Student: What are we starting from?

Tutor: The target is a DUF2963 domain-containing protein from Phytoplasma australiense: MNYQKTFYYDDGKTKKFVVEYTPDGKKTKWNEYYSDGETIYYITEYHPETEEVIKQTNYNSDGKLTTEIFYDGDGETIDYIRKYNPQTGKLIKFTKYREDGETIDYITEFKYHPKTNKLIKTTGFSFDRKRIAFIYKHHPNGKLFKRTYYNSDGTINKK

The starting design is a 92-residue minibinder: MKIRVEVFGRSLDEKGSVLVIIFADGDLISVEMLKVTEETARLIRKIAERLPDATEEDEERAKKALTENVKRTVREKLGVDVTEDDIDVEVN

Predicted structure:
């Protein structure tokens, strides 16, 4: 059975963080709070055998999800990041990094209708950030109706 | 429920992971780097690069290889079990 421990600031009343453990004492989850001791600031998840960081989930001071950072197997190198609109909870950007964890490999952006909040467009960008790799368009009901793919020379890939 | 899977083959990295975007009845449910086998990676690259020897059989093999991973993601995200017939995979 996994177990958890709560740690407090010096006042002994305000939560600082809560840590979850495997039965053999390895960290699986770290829950960090804002200074109010009630609002989650970030959550870090660890591999149960290696204790390498797998994922960090970040929140704003209103308790809304802002980003998820995924690490590759070394627990230090960023693999990709998901970014959310904290007002709607919708995923707006996916950024994949190269092996160095610093150089952007590609980006996917998601656009939503301002009234219905339904997905209307998905755009994938290649390494140079100036070349669109694909565009998906969606009907107002969310159904995908058009896919456009671009060749490396910028021409449309006819399929 | 209808599951649409868009696989961006040009995203295939040296770790054998590829960008997968999954929709359920038109709603975005997942964007992830999906780890695949070396054989599946070879098929995905072949299809995405439009190599002259790429066949419809290559596309079906890639789709089948990806289906089990997609079923797992759908189960995790939505709590439902879907079949191969419910899943439409596109590799580009």
């Amino acid at each position: 059975m996994n177990y958890q421990k709560t740690f407090y600031y010096d006042d002994g009343k305000t939560k600082k963080f809560v840590v979850e453990y495997t039965p053999d004492g390895k960290k699986t989850k770290w829950n960090e709070y804002y200074s109010d001791g009630e609002t989650i600031y970030y959550i870090t998840e660890y591999h149960p055998e290696t204790e390498e960081v797998i994922k960090q989930t970040n929140y704003n001071s209103d308790g809304k999800l802002t980003t998820e950072i995924f690490y590759d197997g070394d627990g230090e190198t960023i693999d990709y990041i998901r970014k959310y609109n904290p007002q709607t909870g919708k995923l707006i950007k996916f950024t994949k990094y190269r092996e160095d964890g610093e150089t952007i490999d590609y980006i996917t952006e998601f656009k939503y209708h301002p009234k219905t909040n339904k997905l209307i467009k998905t755009t994938g960008f290649s390494f140079d950030r100036k070349r669109i790799a694909f565009i998906y368009k969606h009907h107002p009901n969310g159904k995908l109706f058009k896919r456009t793919y671009y060749n490396s020379d910028g021409t449309i890939n006819k399929k | 429920m209808k599951i649409r899977v868009e696989v961006f083959g040009r995203s295939l990295d040296e770790k054998g992971s590829v960008l997968v975007i999954i929709f359920a009845d038109g709603d975005l449910i997942s964007v992830e780097m999906l780890k695949v086998t070396e054989e599946t990676a070879r098929l995905i690259r072949k299809i995405a690069e439009r190599l002259p020897d790429a066949t419809e059989e290559d596309e079906e093999r890639a789709k089948k290889a990806l289906t089990e991973n997609v079923k797992r993601t759908v189960r995790e995200k939505l709590g439902v079990d879907v079949t191969e017939d419910d899943i439409d995979v596109e590799v580009n």

Its strands lie against the target's sheet. Binder Phe8, Leu19, Ile21, Val31 and Met33 cover a largely aromatic surface, flanked by salt bridges. Every structure and change in binding here is computed, not measured. Mutations are always in the binder, and the partners they touch belong to the target.

Student: Ala48, in the first helix, has no steady target contact. Does A48S make this a better binder?

Tutor: No, it is predicted to be no different. Serine makes no steady contact either, so the starting design remains the incumbent, our best so far.

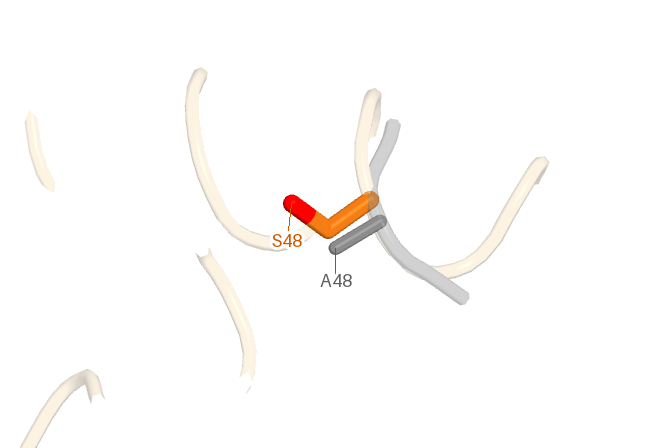
A48S, with no target residue near enough to draw; close-ups show old side chains gray, new ones orange and target residues blue. Dashes in these pictures mark polar contacts in a single prediction; the text goes by what most predictions agree on, which may be fewer bonds.

Student: Val91 only grazes the target's Lys159. Would V91L tighten or loosen the grip?

Tutor: Tighten it, by prediction, and this becomes the incumbent. The contacts don't explain why: leucine has no steady partner here, and the binder loses a hydrogen bond from Glu6 and a salt bridge from Glu90.

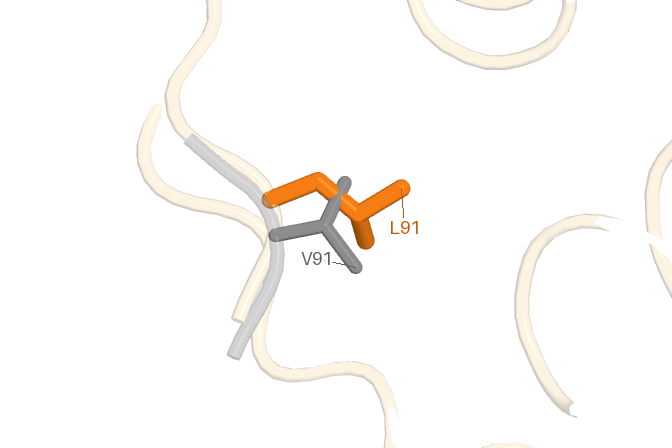
V91L, with no target residue near enough to draw.

Student: Gly26 brushes the target's Gly142 and Lys143, and Glu32 brushes Tyr80, Arg82 and Phe94. Does G26D/E32M enhance binding?

Tutor: Yes, predicted binding improves, and both mutations carry forward. Asp26 packs against Lys143, while Met32 stays marginal. The added loop contact may help, but the two effects can't be separated.

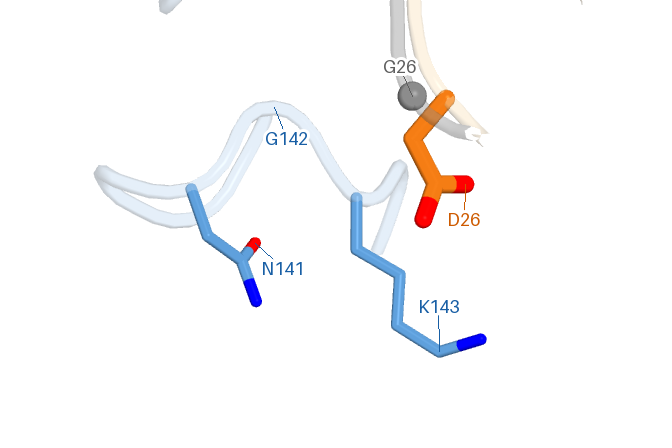
G26D beside target Asn141, Gly142 and Lys143.

Student: Glu6 lies against the target's Tyr136, Leu144 and Arg147, forming a salt bridge with the last. Asp26 touches Lys143, Arg50 touches Asn157 and Lys159, and Glu90 touches Arg147. Where does E6D/D26Q/R50D/E90L stand against the incumbent?

Tutor: Far behind in the predictions. Asp6 keeps the bridge but stops packing on Leu144 and Arg147, and Leu90 removes an acid beside that arginine. Those changes may outweigh Gln26's new hydrogen bond and Asp50's bridge to Lys159.

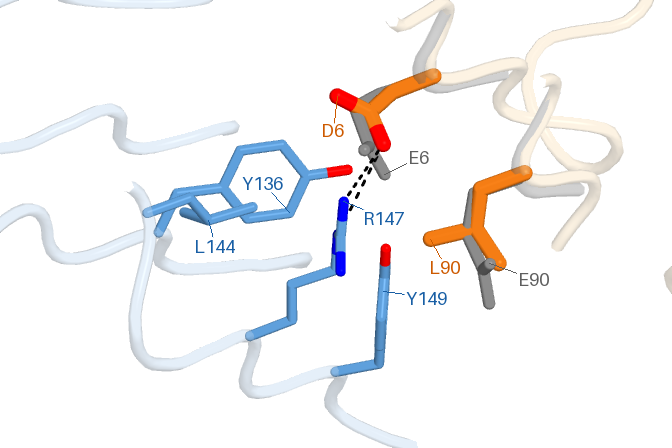
E6D and E90L with target Tyr136, Leu144, Arg147 and Tyr149.

Student: Arg4 sits near the target's like-charged Arg147. Phe8 contacts Tyr106, Ala133, Phe134 and Tyr149, Leu19 contacts Phe94, and Ile21 contacts Phe134. Does R4Q/F8W/L19Y/I21M show enhanced affinity?

Tutor: Yes, predicted affinity rises, making this the incumbent. Gln4 removes the repulsion, and Trp8 keeps the same partners with a larger ring. Tyr19 adds Tyr106 and Thr108, hydrogen-bonding to the threonine, while Met21 reaches Phe110, Thr122 and Tyr136. Fuller coverage of the aromatic face probably helps, though no single mutation can take the credit.

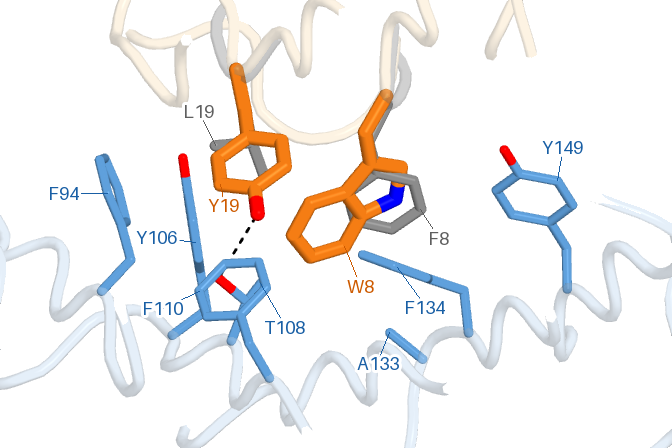
F8W and L19Y with target Phe94, Tyr106, Thr108, Phe110 and Phe134.

Student: Ser11 rests on the target's Tyr106, and Glu90 on Arg147. Does S11A/E90M make the binder less effective?

Tutor: Yes, much less, as modelled. Both replacements keep their partners, so the contacts say little. Losing the hydroxyl, or the negative charge near Arg147, could be responsible.

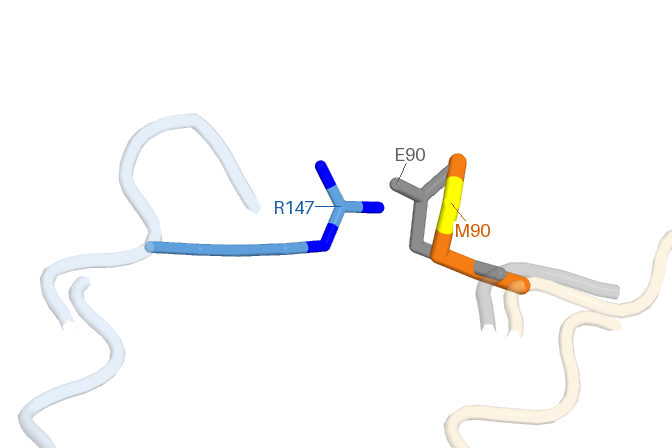
E90M beside target Arg147.

Student: Phe23 packs against the target's Leu119 and His138, and Asp27 skims Lys90 and Lys118. Arg50 holds Asn157 and Lys159, and binder Leu91 now has a backbone hydrogen bond to Lys159. Does F23I/D27G/R50S/L91I make a better binder?

Tutor: No, a far worse one by prediction. Ile23 hardly reaches His138, Gly27 only skims Lys118, and Ser50 and Ile91 have no steady partners. Shorter or differently branched side chains seem to give up several edge contacts at once.

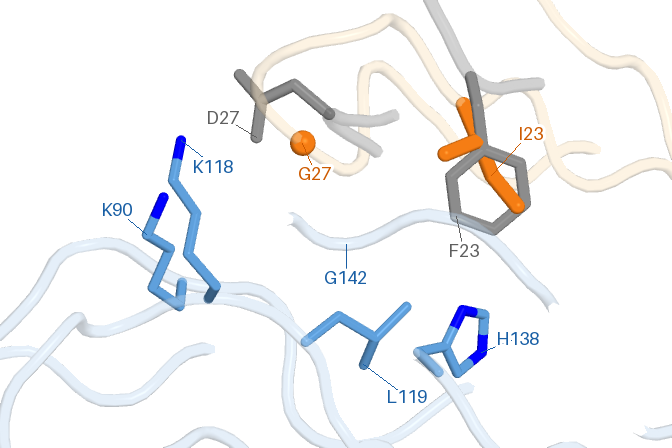
F23I and D27G with target Lys90, Lys118, Leu119, His138 and Gly142.

Student: Lys15 bridges to the target's Asp79, near Lys96, and Tyr19 engages Phe94, Tyr106 and Thr108. Would K15R/Y19S tighten or loosen the grip?

Tutor: It is expected to loosen it. Arg15 bridges to both Asp72 and Asp79, but Ser19 merely grazes Phe94. The extra bridge apparently can't repay the lost ring and hydrogen bond.

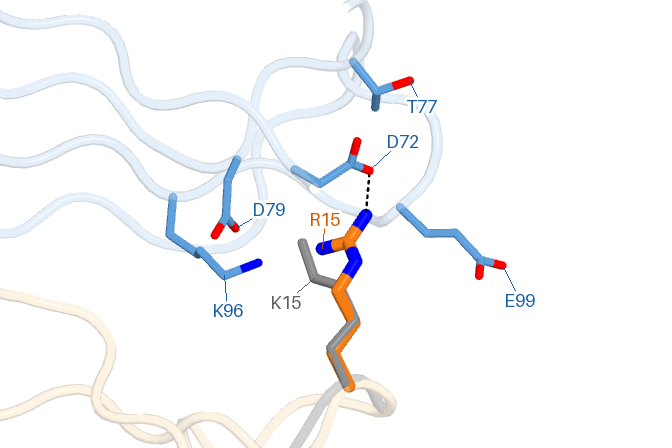
K15R with target Asp72, Thr77, Asp79, Lys96 and Glu99.

Student: Trp8 spans the target's Tyr106, Ala133, Phe134 and Tyr149, and Asp26 lies on Gly142 and Lys143. Does W8Y/D26F enhance binding?

Tutor: No, it reduces predicted binding. Phe26 keeps the loop contacts, but Tyr8 lets go of Tyr106 and Ala133, which suggests tyrosine fits this patch less well.

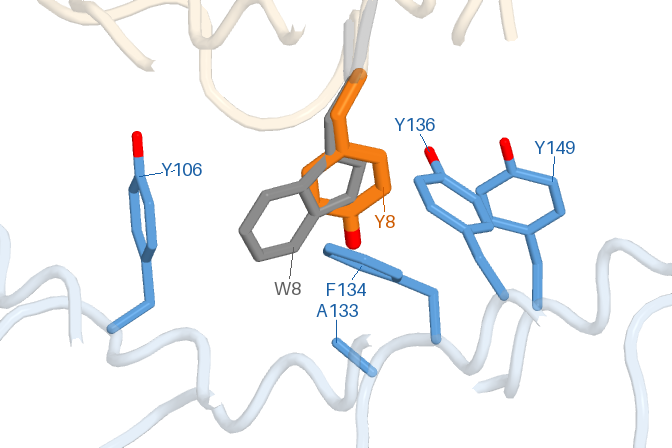
W8Y with target Tyr106, Ala133, Phe134, Tyr136 and Tyr149.

Student: Asp26 sits on that same target loop, and Leu28 on Leu119. Where does D26I/L28A stand?

Tutor: Far behind, and the prediction finds no reliable placement for the binder, so I can't describe new contacts. Alanine may remove useful packing, or branched isoleucine may strain the binder's loop, but both are guesses.

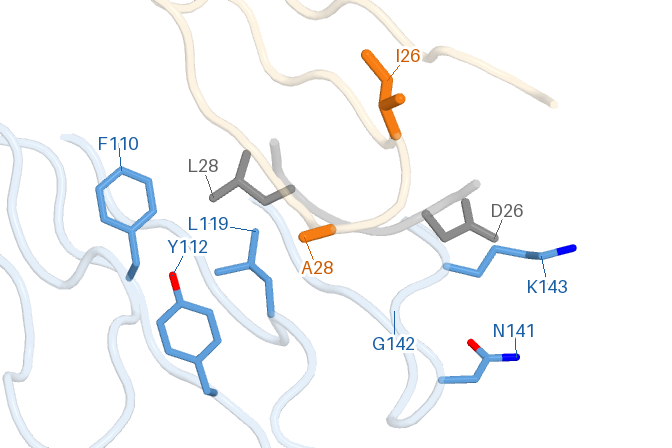
L28A and D26I, laid onto the earlier design's pose, near target Phe110, Leu119, Gly142 and Lys143.

Student: Glu14 touches the target's like-charged Glu99, and Trp8 covers the patch from Tyr106 to Tyr149. Does W8Y/E14I show enhanced affinity?

Tutor: No, computed affinity is diminished. Ile14 touches Glu99 without the repulsion, yet Tyr8 again loses Tyr106 and Ala133. That shared loss casts suspicion on W8Y, although it never appears alone.

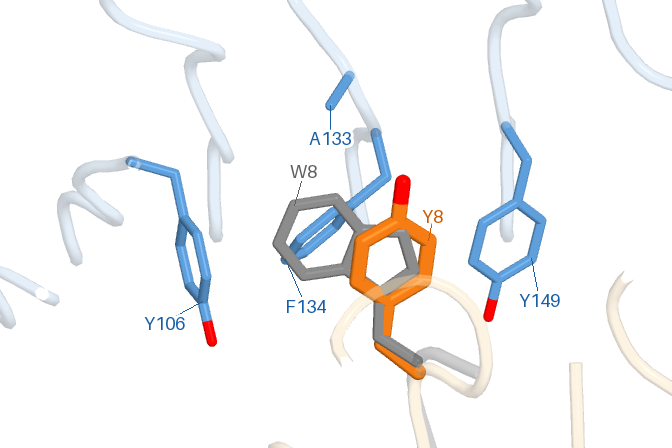
W8Y with target Tyr106, Ala133, Phe134 and Tyr149.

Student: Met33 lies across the target's Tyr80, Phe94 and Lys96, and binder Leu91 bonds to Lys159. Does M33F/L91F make the binder less effective?

Tutor: Yes, the predicted drop is large. Phe33 adds Tyr106, but binder Ser11 loses that residue, Lys15 switches from Asp79 to Asp72, and Phe91 has no steady partner. The rigid ring at 33 may crowd the neighboring binder loop.

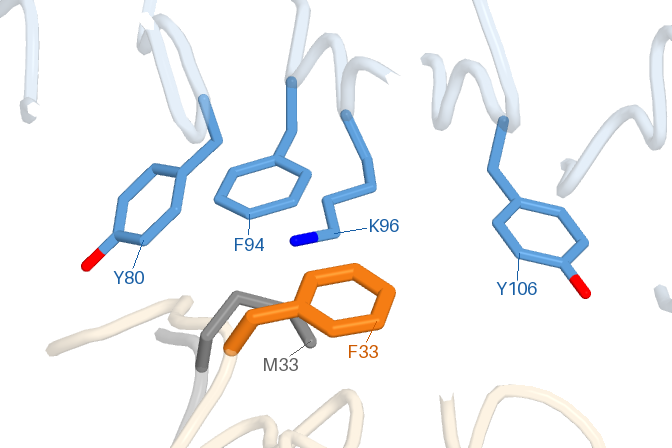
M33F with target Tyr80, Phe94, Lys96 and Tyr106.

Student: Lys15 pairs with the target's Asp79, and Met21 reaches Phe110, Thr122 and Tyr136. Asp26 meets Gly142 and Lys143, and Ile47 grazes Lys159. Does K15S/M21I/D26F/I47F make a better binder?

Tutor: No, it is predicted to be much worse. Phe26 keeps its partners and Phe47 packs on Lys159, but Ile21 retains only Tyr136. Ser15 makes no steady contact, and binder Asp13 loses its bridge to Lys96. Lost reach and lost charge pairing are both plausible causes.

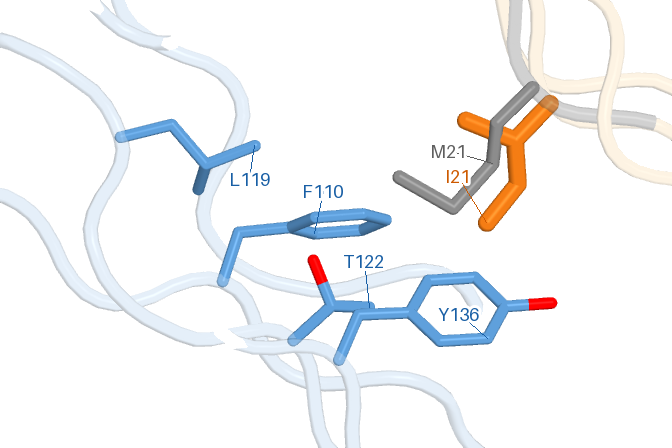
M21I with target Phe110, Leu119, Thr122 and Tyr136.

Student: Ser11 touches the target's Tyr106, and Asn92 touches Tyr149. Would S11D/N92R tighten or loosen the grip?

Tutor: Loosen it greatly, in the model. Arg92 adds a hydrogen bond to Tyr149, but Asp11 has no steady contact, and binder Trp8 slips off Tyr106 and Ala133. The new charges may unsettle the packing nearby.

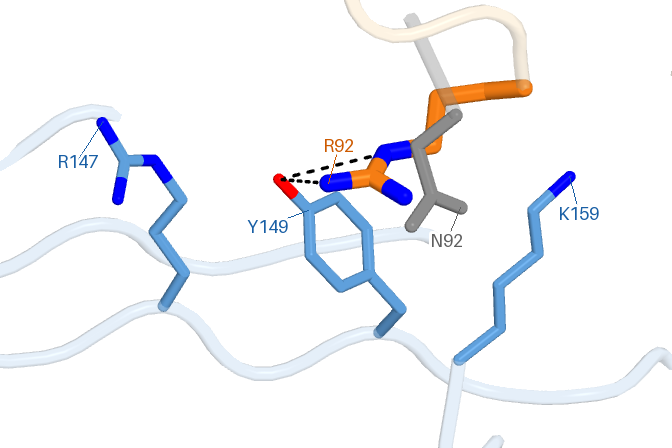
N92R with target Arg147, Tyr149 and Lys159.

Student: Glu14 meets the target's Glu99, Lys15 pairs with Asp79, Tyr19 bonds to Thr108, and binder Leu91 bonds to Lys159. Does E14I/K15L/Y19F/L91Q enhance binding?

Tutor: No, predicted binding falls sharply. Ile14 moves to Tyr106, and Phe19 packs on Phe94, Thr108 and Phe110 but lacks the bonding hydroxyl. Leu15 loses the bridge, and Gln91 only brushes Lys159. Together these suggest that hydrophobic packing doesn't replace the polar links.

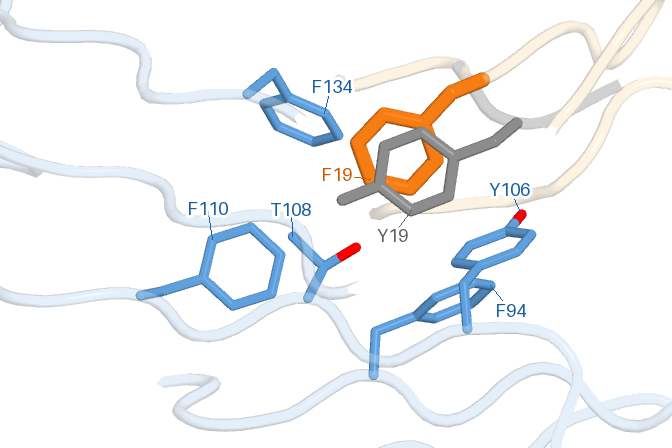
Y19F with target Phe94, Tyr106, Thr108, Phe110 and Phe134.

Student: Asp26 packs on the target's Gly142 and Lys143. Where does D26Q alone stand?

Tutor: About level in the predictions, so the incumbent stays. Gln26 keeps both partners and hydrogen-bonds to the backbone of Lys143. The negative charge seems dispensable, and the decline with E6D/D26Q/R50D/E90L probably comes from the other mutations.

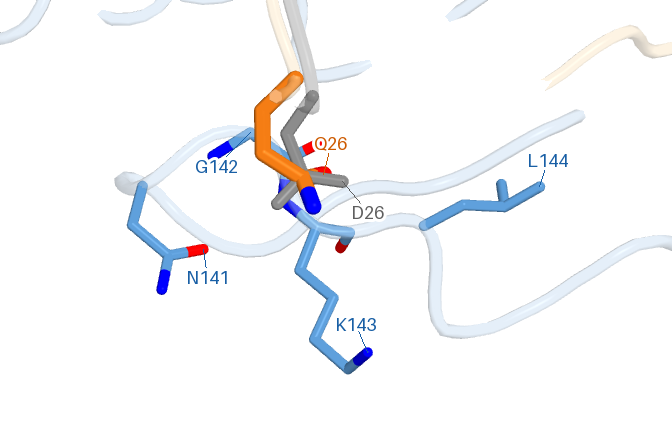
D26Q with target Asn141, Gly142, Lys143 and Leu144.

Student: Glu14 is beside the target's Glu99, and Tyr19 sits among Phe94, Tyr106 and Thr108. Does E14D/Y19K show enhanced affinity?

Tutor: No, predicted affinity is greatly diminished. Neither new residue holds a contact, the binder shifts, and its Glu6 loses Tyr136, Leu144 and Arg147. A charged lysine is probably a poor match for this aromatic surface.

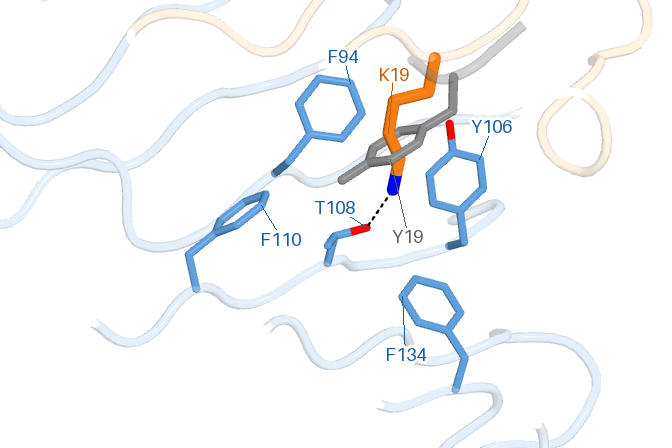
Y19K with target Phe94, Tyr106, Thr108, Phe110 and Phe134.

Student: Trp8 covers the target's Tyr106, Ala133, Phe134 and Tyr149, and Met33 covers Tyr80, Phe94 and Lys96. Does W8V/M33V make the binder less effective?

Tutor: Yes, far less by prediction. Val8 keeps only Phe134, Val33 loses Phe94, and binder Lys15 loses its bridge to Asp79. Valine looks too short to cover either patch.

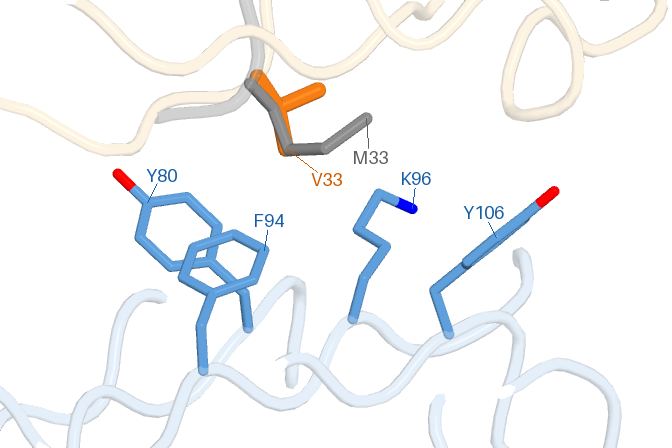
M33V with target Tyr80, Phe94, Lys96 and Tyr106.

Student: Which design is best overall?

Tutor: The one combining V91L, G26D/E32M and R4Q/F8W/L19Y/I21M. It has a confidently modelled interface and is predicted to bind far better than the start: MKIQVEVWGRSLDEKGSVYVMIFADDDLISVMMLKVTEETARLIRKIAERLPDATEEDEERAKKALTENVKRTVREKLGVDVTEDDIDVELN

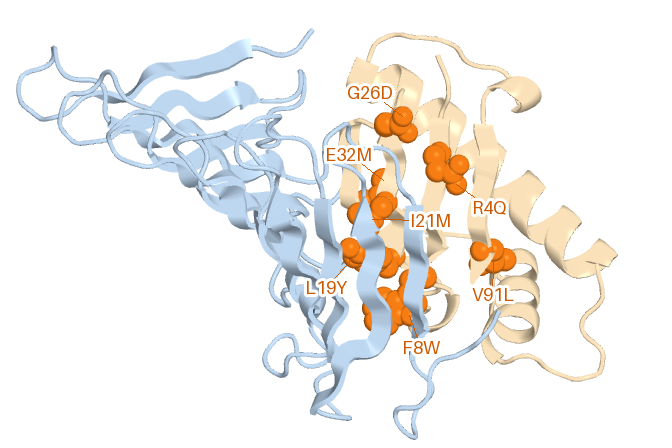
The final complex, with the target pale blue, the binder pale orange and side chains changed from the start as orange spheres.

Student: So what does this target want from a binder?

Tutor: The predictions favor broad coverage of its aromatic sheet. That means a large ring at binder position 8, a tyrosine at 19 that both packs and bonds to the target's Thr108, and long, flexible methionines at 21 and 33. Binder Phe23 and Leu28 cover the target's Leu119, and Val31 packs on the target's Leu91, Phe94 and Phe110, with a backbone bond to Arg82.

Around that core, they favor complementary charges: binder Glu6 and Glu90 near the target's Arg147, Asp13 by Lys96, and a basic residue at 15 by Asp79. Binder Ser11, Arg50 and Leu91 belong to the best design too, while position 26 accepts aspartate or glutamine.

They disfavor shrinking the central side chains, putting a charge at 19, or trading polar links for hydrophobic bulk. Most of these lessons come from combined mutations, so each residue's share is uncertain, and an extra contact alone is no guarantee of better predicted binding.